User: The target is a SnoaL-like domain-containing protein from Bacteroidota, possibly just one domain: MARSKEIAEAFGVSLDQDDFERCKTLLDANCIYVIGDETLNGPTDIAGSYEANMIAGRRKLDKLEWGQSRIEALNDGTFFVHFTDYLTHKGEAYTHRCKQRLTIEDNKVTRIEHIHDETEQQALNGYYKGVGLL
The starting design is a 74-residue minibinder: DDDDDYELLYDLRSGFWIIAAKNEELKRLWRMVRNGEDKEYTRREIERVYNRLKEEGAPKSELWVLFVLLEMLD
How does it sit on the target?

Expert: A binder loop lies against the target's strands, with its Arg13 reaching target Trp66, Phe83 and Asp85. In the following helix, binder Phe16 meets target Ala52 and Asn53, while binder Trp17 meets target Leu40 and Ser49. The binder's last helix runs along the target helix bearing Ile55 and Arg59. All structures and binding effects here are computed rather than measured.

User: What happens to binding with the binder mutation Leu9→Ala?

Expert: It likely stays put. In the binder's first helix, alanine still touches target Tyr128 and Leu134 and adds a backbone hydrogen bond to target Gln121, so leucine's bulk seems dispensable. The starting design remains the current lead.

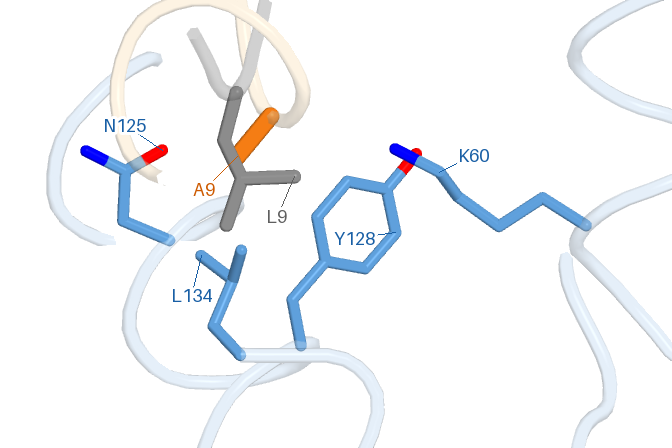
Leu9→Ala, with the old side chain gray, the new one orange, and target residues including Tyr128 and Leu134 blue. Throughout, dashed lines are the polar contacts of just the one model drawn; some don't hold up in repeat predictions, and the text doesn't count them.

User: Predict the consequence of Leu9→Thr + Trp17→Leu for target engagement.

Expert: Probably no change. Binder Thr9 trades packing against target Tyr128 and Leu134 for a backbone hydrogen bond to target Gln121. Binder Leu17 still covers target Leu40 and Ser49, without tryptophan's hydrogen bond to the serine. Neither mutation is kept.

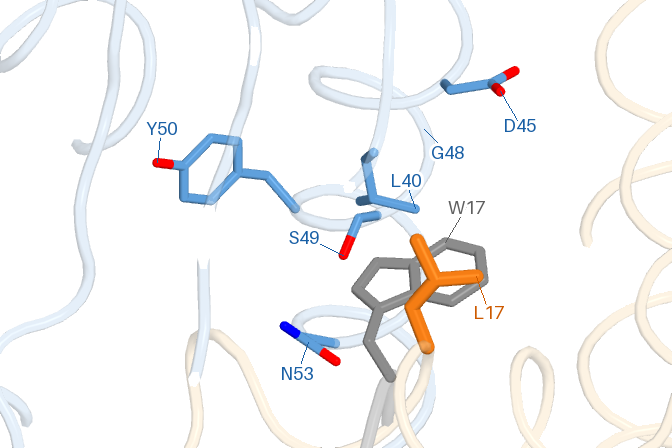
Trp17→Leu beside target Leu40, Ser49 and Asn53.

User: What's the binding verdict on Phe67→Met?

Expert: Indifferent: no real change is predicted. From the binder's last helix, either side chain only grazes target Arg59, which may be why the swap matters little. Phenylalanine stays.

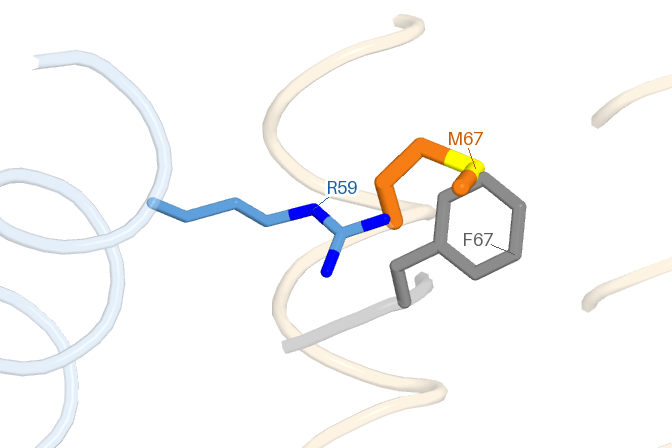
Phe67→Met beside target Arg59.

User: Tag the Asp11→Asn + Arg34→Lys + Phe67→Gln design as better, worse or a tie.

Expert: A predicted tie. Binder loop residue 11 shifts from target Cys98 and Gln121 to a hydrogen bond with target His114. In the binder's third helix, where Arg34 made little contact, lysine meets target Thr44 and forms a salt bridge with target Glu51. Binder Gln67 remains peripheral. Lost contacts with target Glu38 may offset the gains, and the current lead stands.

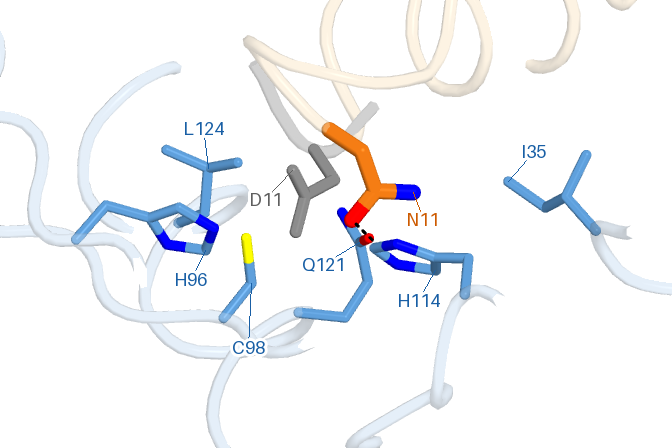
Asp11→Asn among target Cys98, His114 and Gln121.

User: If we swap in Arg13→Gln + Phe16→His, does the binder hold on any differently?

Expert: Yes, it is predicted to hold less well, and it cannot be placed reliably. Binder Arg13 had a salt bridge to target Asp85, which neutral glutamine cannot form, and binder Phe16 offered target Ala52 a less polar ring than histidine's. Either loss could matter, and both mutations are dropped.

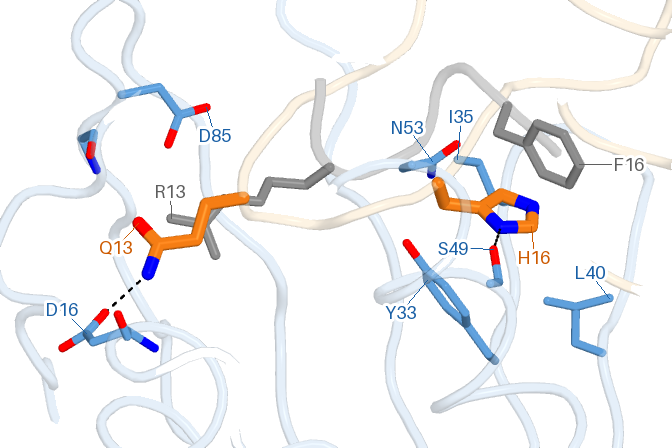
Arg13→Gln + Phe16→His near target Ile35, Asn53 and Asp85.

User: What happens to binding with Ala21→Pro + Arg31→Leu?

Expert: It likely goes down, and no dependable pose emerges. Binder Ala21 rested against target Glu38, while binder Arg31 had no consistent partner. Proline may disrupt the binder's second helix, though its effect isn't isolated. Neither mutation carries forward.

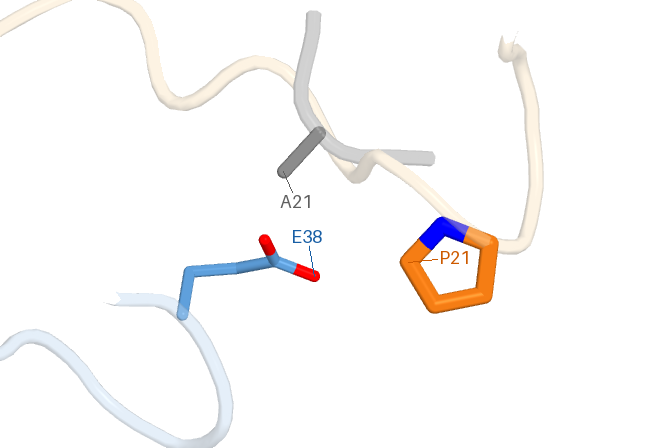
Ala21→Pro near target Glu38, overlaid on the earlier design's pose.

User: Predict what Trp17→Ile does to target engagement.

Expert: Probably no change, though the binder's placement becomes uncertain. There is no telling whether isoleucine keeps tryptophan's contacts with target Leu40 and Ser49, so the tie goes unexplained. The starting design is still the current lead.

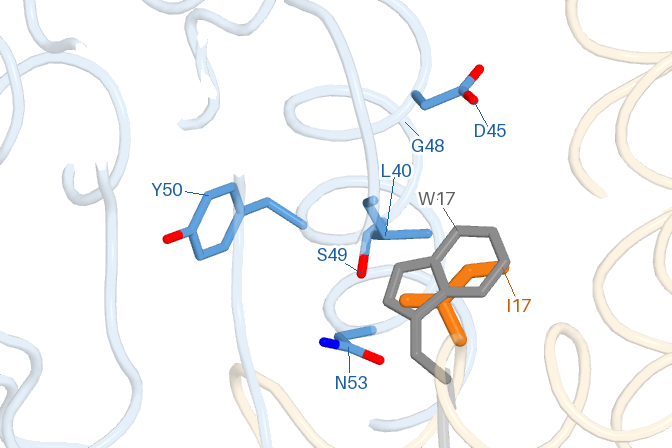
Trp17→Ile beside target Leu40, Asp45 and Ser49.

User: What's the verdict on Tyr10→Leu + Asp11→Glu + Trp30→Phe?

Expert: Favorable: stronger binding is predicted. Binder Tyr10 only skimmed the surface, whereas leucine settles against target Tyr128 and Leu134, with a backbone hydrogen bond to the former. Binder residue 11 exchanges its contact with target Cys98 for a hydrogen bond to target His114. The smaller ring at binder position 30 leaves target Leu40 for Gly48 while staying on Asp45, and binder Arg31 gains a salt bridge to that aspartate.

Improved hydrophobic packing may contribute, but no single mutation can take the credit. This design becomes the current lead.

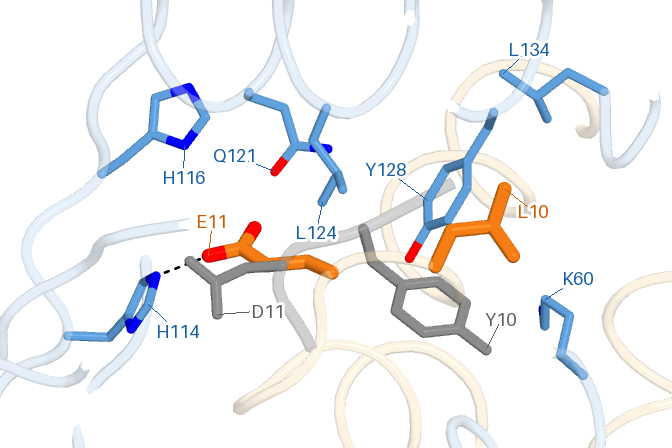
Tyr10→Leu + Asp11→Glu among target His114, Gln121, Tyr128 and Leu134.

User: Better, worse or a tie for Trp17→Ile + Phe67→Met + Met72→Leu?

Expert: Worse, by prediction, with no trustworthy pose. In the current lead, binder Trp17 lies on target Leu40 and Ser49, binder Phe67 on target Arg59, and binder Met72 on target Ala52 and Ile55. With all three changed, the cause is unclear. The design is set aside.

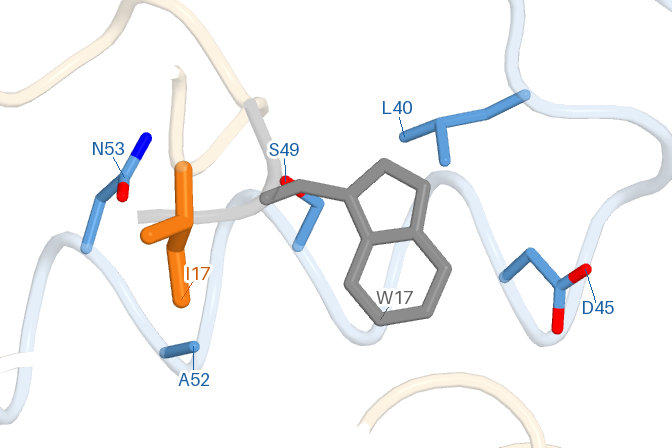
Trp17→Ile near target Leu40, Ser49 and Ala52.

User: With Phe16→Val, does the binder hold on any differently?

Expert: Yes, its grip is expected to weaken, and its position becomes uncertain. Binder Phe16 covers target Ala52 while its backbone hydrogen-bonds to target Asn53. Valine is shorter and less suited to a helix, so it may compromise both interactions. Phenylalanine is retained.

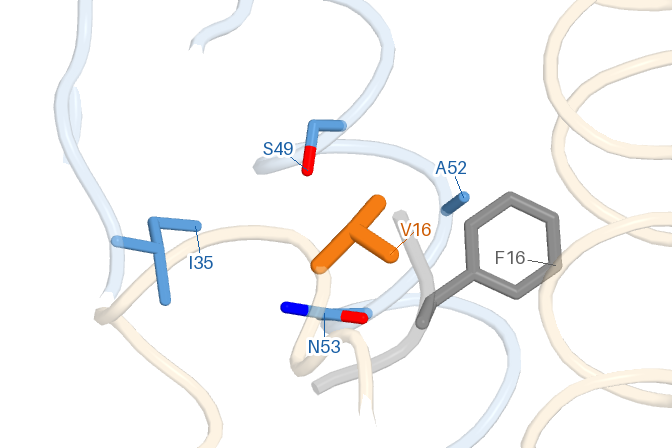
Phe16→Val beside target Ile35, Ala52 and Asn53.

User: What happens to binding with Ala21→Leu + Met72→Leu?

Expert: It likely goes down, with no clear binding arrangement. Binder Ala21 only brushes target Glu38, while binder Met72 lies across target Ala52 and Ile55. Branched leucine may fit there less well than flexible methionine, but added bulk at binder position 21 could also be responsible. Both mutations are discarded.

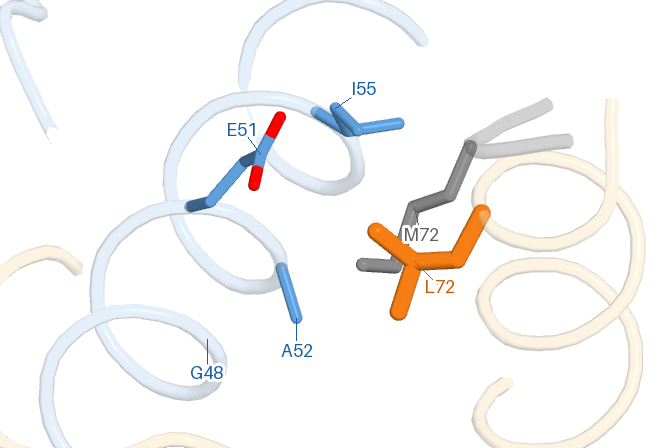
Met72→Leu beside target Gly48, Glu51, Ala52 and Ile55.

User: Predict the consequence of Trp17→Ile alone, now in the current lead.

Expert: Probably weaker engagement, again without a reliable pose. Isoleucine may not replace the broad ring over target Leu40 and Ser49. Since the same mutation tied in the starting design, its cost seems to depend on the rest of the binder. Tryptophan stays.

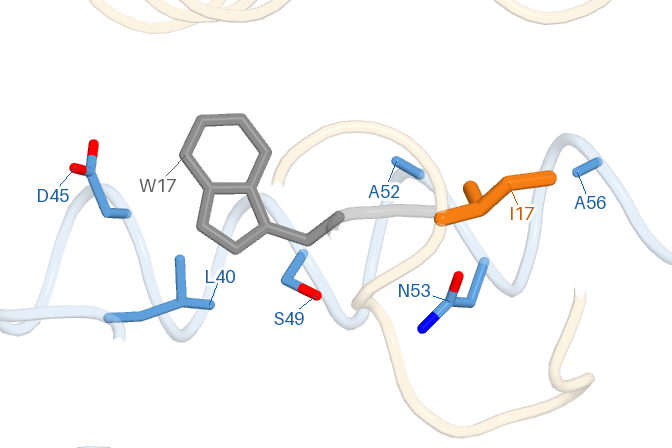
Trp17→Ile near target Leu40 and Ser49, overlaid on the earlier design's pose.

User: What's the binding verdict on Leu12→Asn + Arg13→Leu + Trp17→Val?

Expert: Unfavorable: weaker binding is expected, and the docking is uncertain. Binder Leu12 sits among target Leu64, Asp85, Leu87 and His96, where polar asparagine may pack poorly. Leucine at binder position 13 cannot form the salt bridge to target Asp85, and binder Val17 offers target Leu40 less surface. Any of these could hurt, and none is kept.

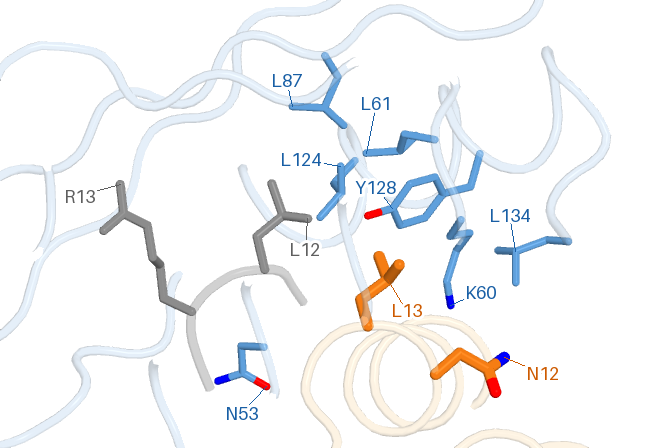
Leu12→Asn + Arg13→Leu near target Asn53, Leu61 and Leu87, overlaid on the earlier design's pose.

User: Tag Arg34→Met as better, worse or a tie.

Expert: Better, and by a large predicted margin. In the current lead, binder Arg34 forms a salt bridge with target Glu51 and a hydrogen bond to the backbone of target Thr44, but it also sits near the positive charge of target Lys24. Methionine gives up those polar bonds and rests on target Thr44 and Gly48. Relieving the repulsion while keeping the packing plausibly explains the gain.

Elsewhere, binder Leu9 engages target Tyr128, and binder Trp17 hydrogen-bonds to the backbone of target Thr39. This is now the current lead.

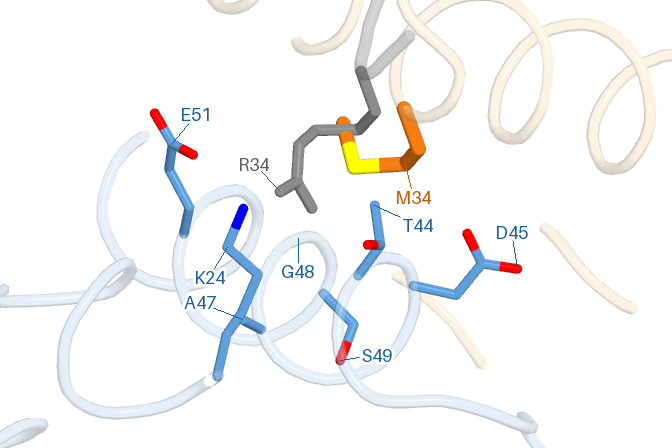
Arg34→Met among target Lys24, Thr44, Gly48 and Glu51.

User: If we swap in Tyr6→Leu + Glu11→Ala, does the binder hold on any differently?

Expert: Yes, it is predicted to hold on better. In the binder's first helix, Leu6 gives up most of tyrosine's contact with target Leu134, while binder residue 11 makes only marginal contact before and after. The benefit may be indirect: binder Glu7 now hydrogen-bonds to target Asn125 and touches target Leu134, although binder Leu9 leaves target Lys60 and Tyr128. Both mutations join the current lead.

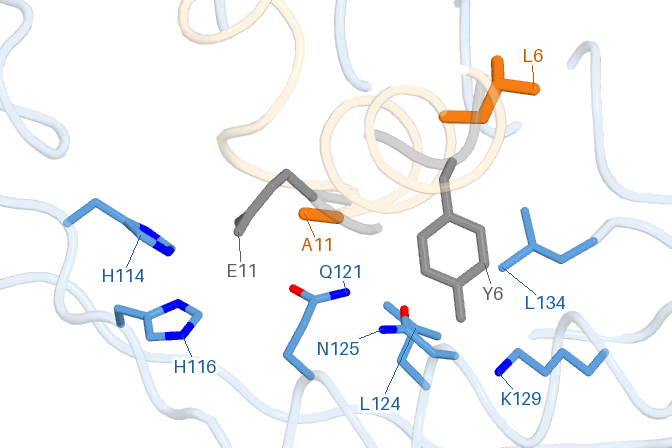
Tyr6→Leu + Glu11→Ala near target Gln121, Asn125 and Leu134.

User: What happens to binding with Val68→Thr?

Expert: It likely goes down. Val68, in the binder's last helix, fits against target Ala52, Ile55 and Ala56. Threonine is similar in shape but loses the last of these contacts, and its hydroxyl is probably a poor match for the nonpolar patch. Valine stays.

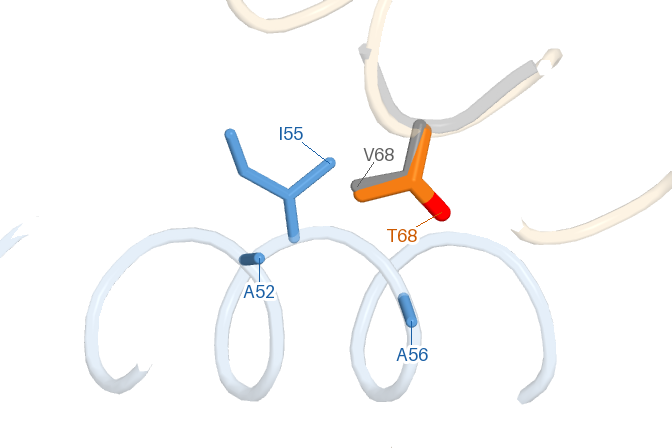
Val68→Thr against target Ala52, Ile55 and Ala56.

User: Predict the effect of Leu9→Pro + Phe67→Met + Val68→Thr on engagement.

Expert: Probably weaker engagement. Binder residue 9 goes from grazing target Asn53 to resting on target Gln121, and binder Met67 largely withdraws from target Arg59. Binder Thr68 hydrogen-bonds to that arginine but again misses target Ala56. Binder Glu7 loses its contacts too, perhaps because proline disturbs the first helix. Threonine was unfavorable alone, so it may contribute here. The current lead is unchanged.

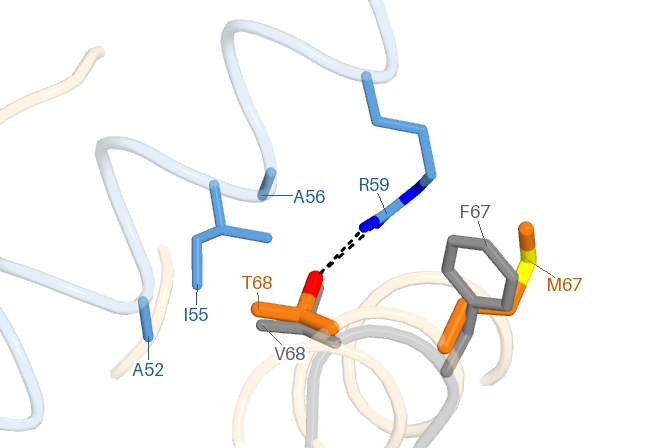
Phe67→Met + Val68→Thr beside target Ala52, Ile55, Ala56 and Arg59.

User: What's the verdict on Ala11→Ser?

Expert: Unfavorable: weaker binding is predicted. Both side chains only brush target Gln121 and Leu124, with serine also skimming target Tyr128, so the contacts don't explain the drop. Alanine is retained.

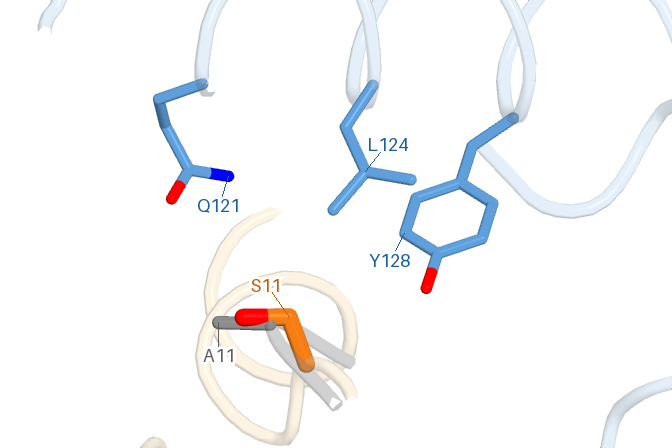
Ala11→Ser near target Gln121, Leu124 and Tyr128.

User: Which design comes out best overall?

Expert: The one carrying Tyr6→Leu + Tyr10→Leu + Asp11→Ala + Trp30→Phe + Arg34→Met. It is predicted to bind far better than the starting design, with a confidently modelled interface.

Its sequence is: DDDDDLELLLALRSGFWIIAAKNEELKRLFRMVMNGEDKEYTRREIERVYNRLKEEGAPKSELWVLFVLLEMLD

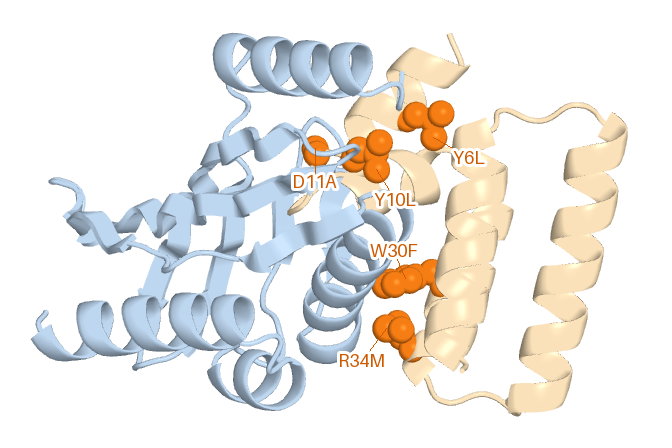
The whole final complex, with the target pale blue, the binder pale orange, and side chains that differ from the start as orange spheres.

User: What does this target want from a binder?

Expert: The predictions favor nonpolar packing with a few well-placed charges. Against the target's strands, that means hydrophobic binder Leu12 and positive binder Arg13, paired with target Asp85, though these two were only changed alongside other residues. Binder Phe16 is preferred over target Ala52, and binder Trp17 over target Leu40, although smaller side chains at position 17 were tolerated in the starting design.

Along the target's helix, the clearest preferences are uncharged binder Met34 at target Gly48 and nonpolar binder Val68 on target Ala52, Ile55 and Ala56. Binder Phe30, Trp64 and Met72 extend that packing, flanked by salt bridges from binder Arg31 and Glu71 to target Asp45 and Arg59, respectively. Near the target's C-terminus, the favored design uses binder Leu10 for packing and binder Glu7 for a hydrogen bond.

In the binder, the predictions argue against a positive charge close to target Lys24, threonine at 68, serine in place of alanine at 11, and short branched replacements for the rings at 16 and 17.